Scientist: The target is the DNA replication and repair protein RecF from Pseudoalteromonas atlantica: MKLDSVQIRNLRNLQHVTFKPSHGVNFILGINGSGKSSILEAIHYLGFGRSFRTSKHKNVIQNEQESFTVFCECLEDSTTQRLGLSRSINDTVSVSINGIKGNKVSDLVSLLPVQIFTPQSSDILLGAPKLRRKYIDWCLFHVEHSFLTCSNAYSRLLKHNNALCRKQQVGYANPQRVYWTDLLAQYGSELTEFRNAMMTRLIPLITSNLAQFLPEFCVEISYYRGWEKGLELNEALTKSADRDYKNGYISVGPHKADVRFKISGKPAQEVLSRGQLRMLVAALQLATTQCLMSYTQKTCIFLLDDVGAELDAAKREVFIDRLLESNTQLFVTAIEEHQLEFIDKYQNKKMFHVEHGQVREES

The starting binder is this nanobody: EVQLVESGGGLVQPGRSLTLSCAASGFEFLEYEYTWYRQAPGKQRELVAFIGGDSTLLGDSVKGRFTISRDNAKNSIYLQMNSLRPEDTALYYCAAETFYWETGEVSVDYWGQGTQVTVSS

Backbone model:
Amino acid sequence: MKLDSVQIRNLRNLQHVTFKPSHGVNFILGINGSGKSSILEAIHYLGFGRSFRTSKHKNVIQNEQESFTVFCECLEDSTTQRLGLSRSINDTVSVSINGIKGNKVSDLVSLLPVQIFTPQSSDILLGAPKLRRKYIDWCLFHVEHSFLTCSNAYSRLLKHNNALCRKQQVGYANPQRVYWTDLLAQYGSELTEFRNAMMTRLIPLITSNLAQFLPEFCVEISYYRGWEKGLELNEALTKSADRDYKNGYISVGPHKADVRFKISGKPAQEVLSRGQLRMLVAALQLATTQCLMSYTQKTCIFLLDDVGAELDAAKREVFIDRLLESNTQLFVTAIEEHQLEFIDKYQNKKMFHVEHGQVREES
Amino acid sequence: EVQLVESGGGLVQPGRSLTLSCAASGFEFLEYEYTWYRQAPGKQRELVAFIGGDSTLLGDSVKGRFTISRDNAKNSIYLQMNSLRPEDTALYYCAAETFYWETGEVSVDYWGQGTQVTVSS
Repeated sequence: MKLDSVQIRNLRNLQHVTFKPSHGVNFILGINGSGKSSILEAIHYLGFGRSFRTSKHKNVIQNEQESFTVFCECLEDSTTQRLGLSRSINDTVSVSINGIKGNKVSDLVSLLPVQIFTPQSSDILLGAPKLRRKYIDWCLFHVEHSFLTCSNAYSRLLKHNNALCRKQQVGYANPQRVYWTDLLAQYGSELTEFRNAMMTRLIPLITSNLAQFLPEFCVEISYYRGWEKGLELNEALTKSADRDYKNGYISVGPHKADVRFKISGKPAQEVLSRGQLRMLVAALQLATTQCLMSYTQKTCIFLLDDVGAELDAAKREVFIDRLLESNTQLFVTAIEEHQLEFIDKYQNKKMFHVEHGQVREES
Repeated sequence: EVQLVESGGGLVQPGRSLTLSCAASGFEFLEYEYTWYRQAPGKQRELVAFIGGDSTLLGDSVKGRFTISRDNAKNSIYLQMNSLRPEDTALYYCAAETFYWETGEVSVDYWGQGTQVTVSS
């Protein structure tokens, strides 16, 4: 879906903001502290149910307010959808879809595929494996209709199996342990099959994008499933059982999976400069956007925070062009207009100025 | 006020049936998933049954005998317990839980007080 209108209430310094974005590219100009990143945070909240800037929802609510609200109208196949999310100080969330409350956050976020590129996006490569699992899983969430149910079941079984491991005194060899471990293996194997299939789809797209963004490197991309080759997951769980019981957690399975990027046998993050790492991240996120369009025909909403600081001018333009070719609605923040010197070439665009939490469309 | 209130417990003979209910109020019922737990004296708390959207999980000791269901119009979760055994004697309580698909985290947001089930001749 593409956003036709956005309304934001009581989110950081945004008391009441309404604007009508272009379906193409939207440029949001303002100095630091004006509220430009808070506009992206509001849209991100619709697509993820949480902030990209803080894990604490109270930090997102405007001072002296009980809650914040983000509302939008979206176009999907000539049908208008009305979507809203509100979050309160007491951590109560309310989701509205076409005026009907009582929806799950997952129902809302499944309707609005959102991606964000920020100064911290290199953490996909530099950070813990869970960030690379999130990268695959975002694409699975939007592409594979069975993923959410499978992932939920696996996570609950993992939590239960970890609790059994920690309680050492749970009926000596717990008579139910084999049952719960077999269920964990069943859903873990299914989750791994989804991820393997997704990596098969993503690797050609990433490789094609890297030929444009990092032509001087051959990046080898592989998926580590989280346990030893040659074993079924139930066999791996049985093999690690004594260690897991003593250590208090399950040490093998798709929750230990990783995506690995190598150049000439070395981790890419040890070879690439900071600027080159950003190009690799751009190639990754373009690939998930391309995958989404190819398999679902869904529109991605793509947020580029502080584009002038993260990409050089030539790569910035190429990245925006490639995203627009993938039927993406773009929201791009910048401090200064000269960082956007190529914007005149875009026909379907809007410019917004943000000052003291107020938004003005340039006429 | 947030509340999960269990009811339907009691003293029953082996082989009989009980239905436990858990009534939710003070929060968006459909935003959560629900689990029945039980704890017998001197034993660890165990997962009895889980219900999400369309998926359920059942403990091995209760599979084939217990069924979990939900009624969204009444903001209630039910545990149908058939063919009760003395080892089913426990404090039964429900929990409202959230799954965070991006992290794989499951959190328990609200707990009920519990209802006692005693299976005895």

Colleague: None of these binders has been made or assayed, so every structure and outcome is a prediction.

Scientist: Numbering sequentially along each chain, what does V108N in CDR3 do?

Colleague: It ranks about the same, so the start remains the running best. Val108 only grazes the target's Lys159, whereas asparagine hydrogen-bonds to it. However, the binder loses Val106's backbone hydrogen bond to that lysine and Glu33's salt bridge to target Arg156, which may offset the gain.

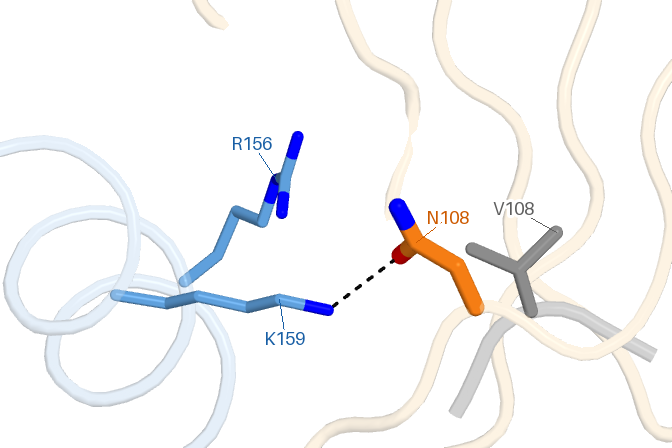
V108N with target Arg156 and Lys159, showing the old side chain in gray, the new in orange and target residues in blue. The close-ups each come from a single predicted structure, whose polar contacts are dashed; the text counts only contacts that most of the models share.

Scientist: What about V108E?

Colleague: It is predicted to be tolerated, with no real gain, and we keep valine. Glutamate could in principle pair with the target's Lys159, but it finds no lasting partner. The binder shifts, and its Glu33 again loses the salt bridge to target Arg156.

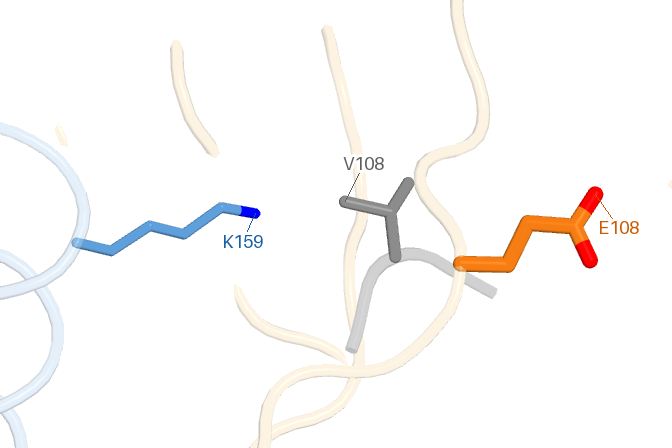
V108E with target Lys159.

Scientist: How does F99Q, also in CDR3, fare?

Colleague: This mutant ranks far worse and is dropped. Phe99 lies against Leu148, Ser151, Asn152 and Ser155 on a target helix. With glutamine, the binder cannot be placed reliably. A flexible, polar amide is probably a poor substitute for a broad ring covering that surface.

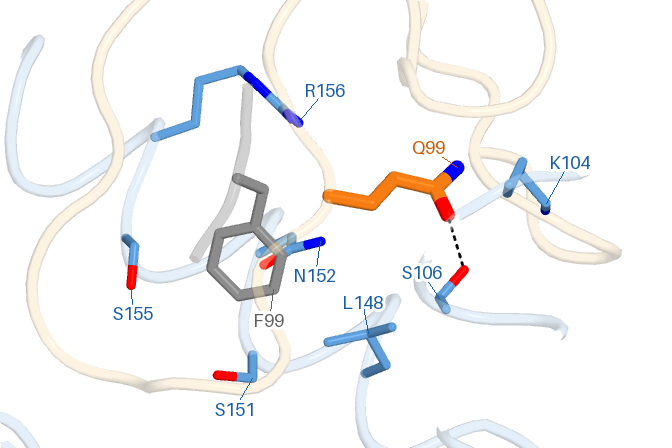
F99Q with target residues including Leu148, Ser151, Asn152 and Ser155.

Scientist: And V108T?

Colleague: It is predicted to boost binding greatly and becomes the running best. Threonine turns valine's glancing contact with target Lys159 into a hydrogen bond, and the binder's Asp60 gains contact with target Gln176. Asparagine also bonds to that lysine, so the bond alone is not the explanation. Threonine may succeed because it adds a hydroxyl while keeping valine's branched shape.

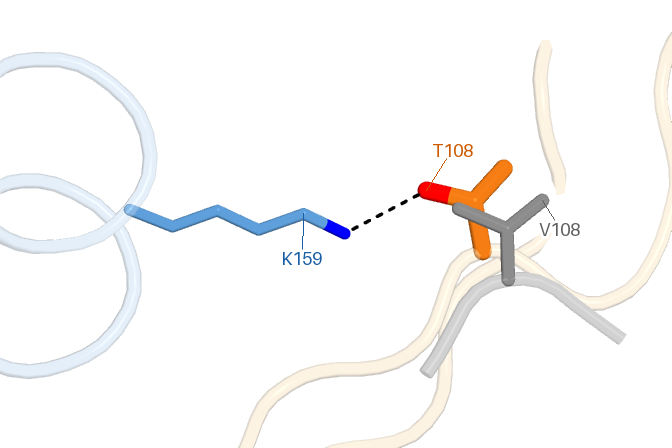
V108T with target Lys159.

Scientist: What happens with G59S+E102F, in CDR2 and CDR3?

Colleague: The pair ranks far worse than the running best, and neither edit stays. Ser59 rests against the target's Trp180, which glycine only skims. Phe102 keeps glutamate's contacts with target Phe48 and Lys134 but cannot form its salt bridge to Arg50. Losing that charge pair is a plausible cause, though the two edits' effects cannot be separated.

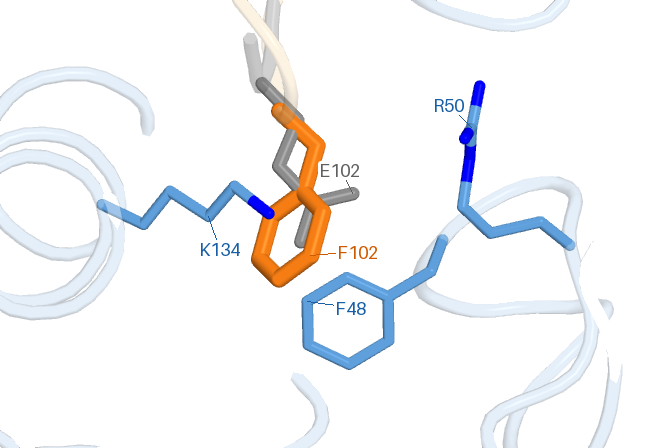
E102F with target Phe48, Arg50 and Lys134.

Scientist: And F50Q+F99T, in the same two loops?

Colleague: Together they are predicted to be severely damaging, so both are discarded. In the running best, Phe50 lies against the target's Arg156 and Phe99 covers the neighbouring stretch of that helix. With smaller polar groups replacing both rings, no dependable binding arrangement emerges. That echoes F99Q, but does not tell us how much Phe50 matters by itself.

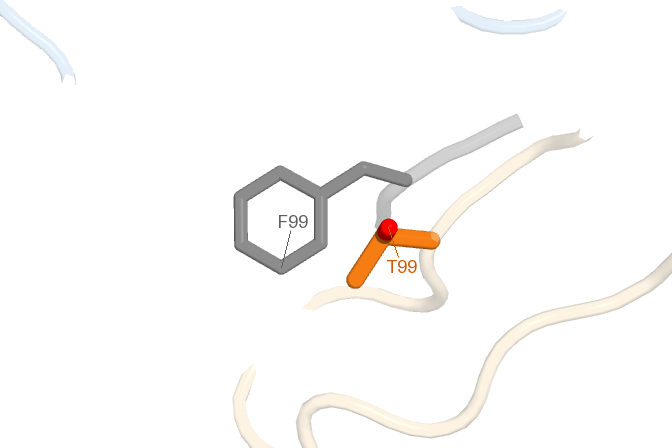
F99T, with the old binder laid onto the new pose and no target residue near enough to draw.

Scientist: What about E28S+F99N, which brings in CDR1?

Colleague: It ranks worse, leaving the running best unchanged. Glu28 hardly reaches the target's Gly102, while Ser28 hydrogen-bonds to the backbone of target Val93. Asn99 touches target Asn152 and bonds to its backbone, but gives up the ring's contacts with Leu148, Ser151 and Ser155. That reduced coverage may outweigh the new bonds, although this mutant isolates neither edit.

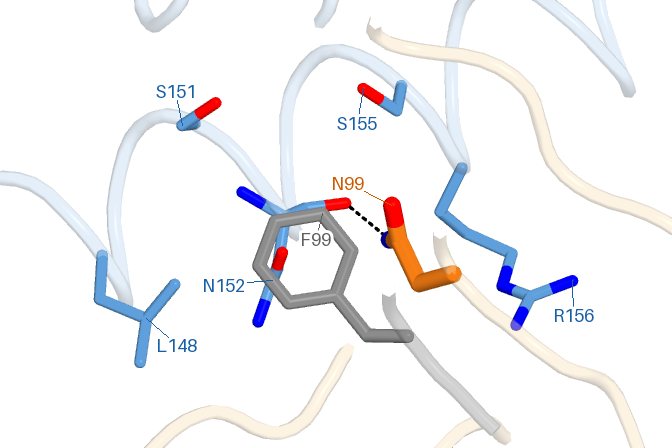
F99N with target Leu148, Ser151, Asn152, Ser155 and Arg156.

Scientist: What does V106T do in CDR3?

Colleague: It is predicted to diminish binding sharply, so valine stays. Val106 nestles against the target's Ser155, Arg156 and Lys159, whereas the threonine mutant's placement is too uncertain to assign contacts. Arginine and lysine have long hydrocarbon stems beneath their charged tips, and these may suit a methyl group better than a hydroxyl. The same swap that helps at binder position 108 thus has the opposite effect just two residues away.

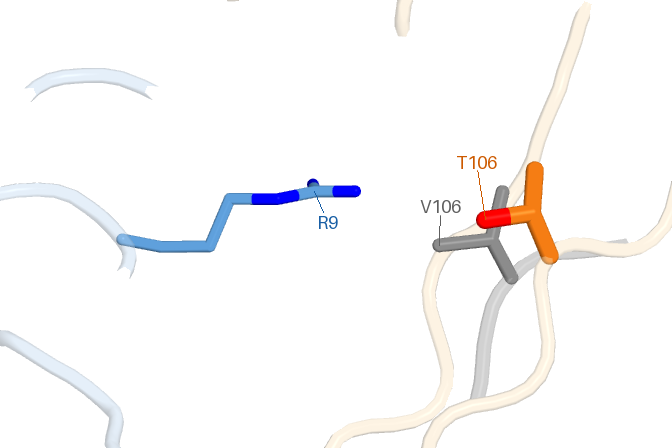
V106T, with the old binder laid onto the new pose and target Arg9 drawn.

Scientist: How does E33D+G59A, in CDR1 and CDR2, compare?

Colleague: It ranks better, and both edits join V108T in the running best. The shorter Asp33 keeps glutamate's hydrogen bond to target Asn152 and salt bridge to Arg156, while giving up its packing against Arg156 and its bridge to Lys104. Ala59 adds a methyl group that settles against the target's Trp180, where glycine makes little contact. Either a more compact acid or the extra nonpolar contact could help, but the credit belongs to the pair.

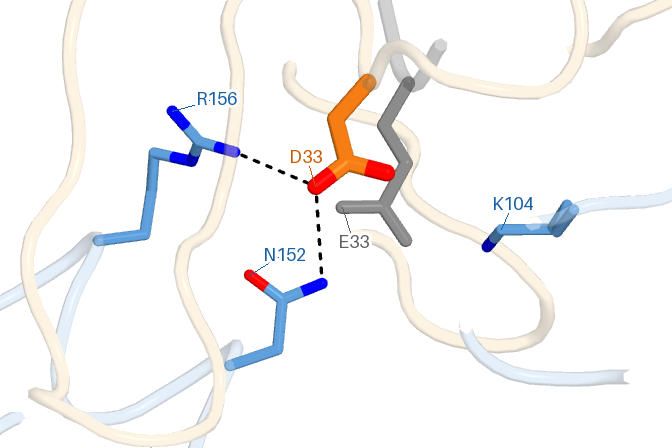
E33D with target Lys104, Asn152 and Arg156.

Scientist: What is the effect of E28L in CDR1?

Colleague: The edit is predicted to be damaging and is not kept. In the current running best, Glu28 brushes Thr92 and Val93 on a target strand. Leucine instead leans on Gly102 in a target loop, and the binder's framework Gln44 loses contact with target Tyr172. New salt bridges appear elsewhere, though, so the contacts do not clearly explain the decline.

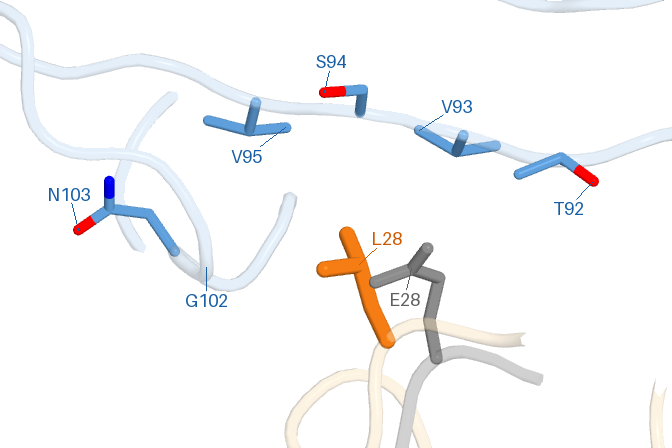
E28L with target residues including Thr92, Val93 and Gly102.

Scientist: And E31V, further along that loop?

Colleague: This mutant ranks worse, so Glu31 remains. Glutamate touches the target's Lys104 and Val105 and hydrogen-bonds to the Val105 backbone. Valine contacts target Asn103 and Lys104, but its side chain cannot accept a hydrogen bond. Losing that attachment probably contributes, although contacts also change elsewhere.

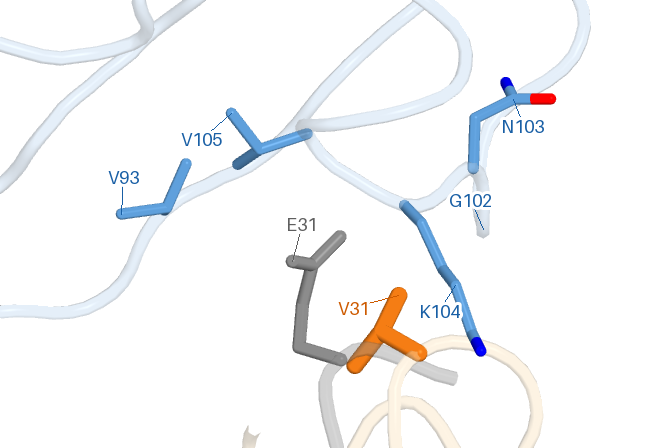
E31V with target residues including Asn103, Lys104 and Val105.

Scientist: What does E28S do as a single edit?

Colleague: It is predicted to be advantageous and enters the running best. In place of glutamate's faint contacts with target Thr92 and Val93, serine hydrogen-bonds to the Val93 backbone. The binder's Glu31 also trades packing against target Lys104 for Val93. A short hydroxyl side chain seems to suit this strand, offering a bond that leucine cannot. This suggests that F99N is the liability in E28S+F99N, though the background differs.

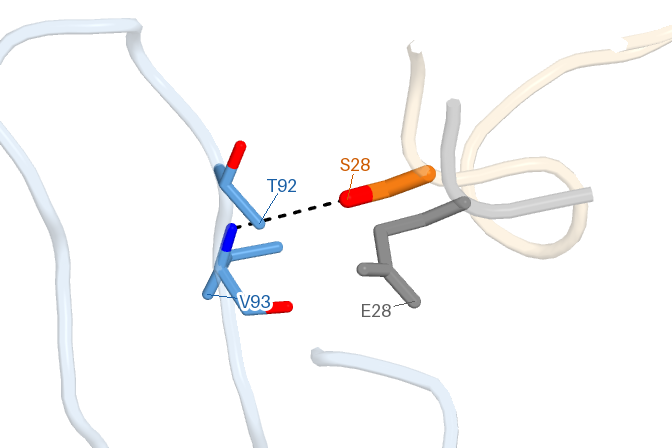
E28S with target Thr92 and Val93.

Scientist: How about W101I in CDR3?

Colleague: Predicted binding diminishes, and we keep tryptophan. Its large ring spans the target's Trp138, Phe141 and Leu148, a hydrophobic patch on helices. Isoleucine holds on to target Leu148 and picks up Phe147, but loses Trp138 and Phe141. Being nonpolar is apparently not enough here, and the ring's breadth likely matters.

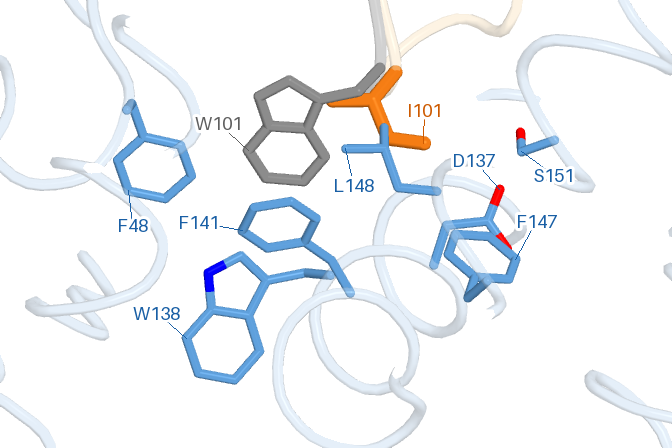
W101I with target residues including Trp138, Phe141, Phe147 and Leu148.

Scientist: And L58W in CDR2?

Colleague: It ranks about level with the running best, which keeps leucine. Both residues hydrogen-bond to the target's Tyr179 through their own backbone. That bond needs no particular side chain, which may be why the larger ring makes little difference.

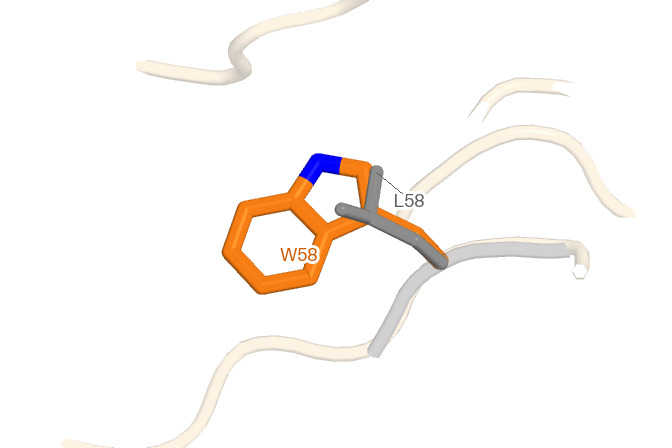
L58W, with no target residue near enough to draw.

Scientist: Which design ranks best overall?

Colleague: The one carrying E28S+E33D+G59A+V108T. It ranks far better than the start, and its interface is predicted with confidence. Its sequence is: EVQLVESGGGLVQPGRSLTLSCAASGFSFLEYDYTWYRQAPGKQRELVAFIGGDSTLLADSVKGRFTISRDNAKNSIYLQMNSLRPEDTALYYCAAETFYWETGEVSTDYWGQGTQVTVSS

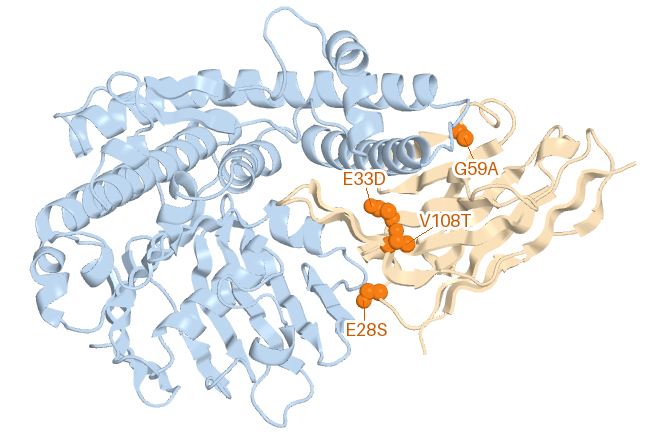
The whole final complex, with the target pale blue, the binder pale orange and side chains that differ from the start as orange spheres.

Scientist: So what does this target want from a binder?

Colleague: The predictions favor nonpolar CDR3 side chains against the target's helices. That means Phe99 over the surface around target Asn152, Trp101 against target Trp138, Phe141 and Leu148, and Val106 beside target Arg156 and Lys159.

Around that core, they favor small hydroxyl side chains on the binder: Thr108 for target Lys159, and Ser28 for the backbone of target Val93. Acids appear well placed too, with Glu31 at the target's Val105 backbone and, less certainly, Glu102 opposite target Arg50. The binder's Asp33 and Ala59, facing target Asn152 and Trp180, are favored as a pair, while its position 58 accepts leucine or tryptophan.

The predictions argue against polar replacements at binder positions 99 and 106, a smaller aliphatic side chain at 101, and nonpolar ones at 28 and 31. They also suggest that a new hydrogen bond is most useful when the existing packing and charge pairs survive alongside it.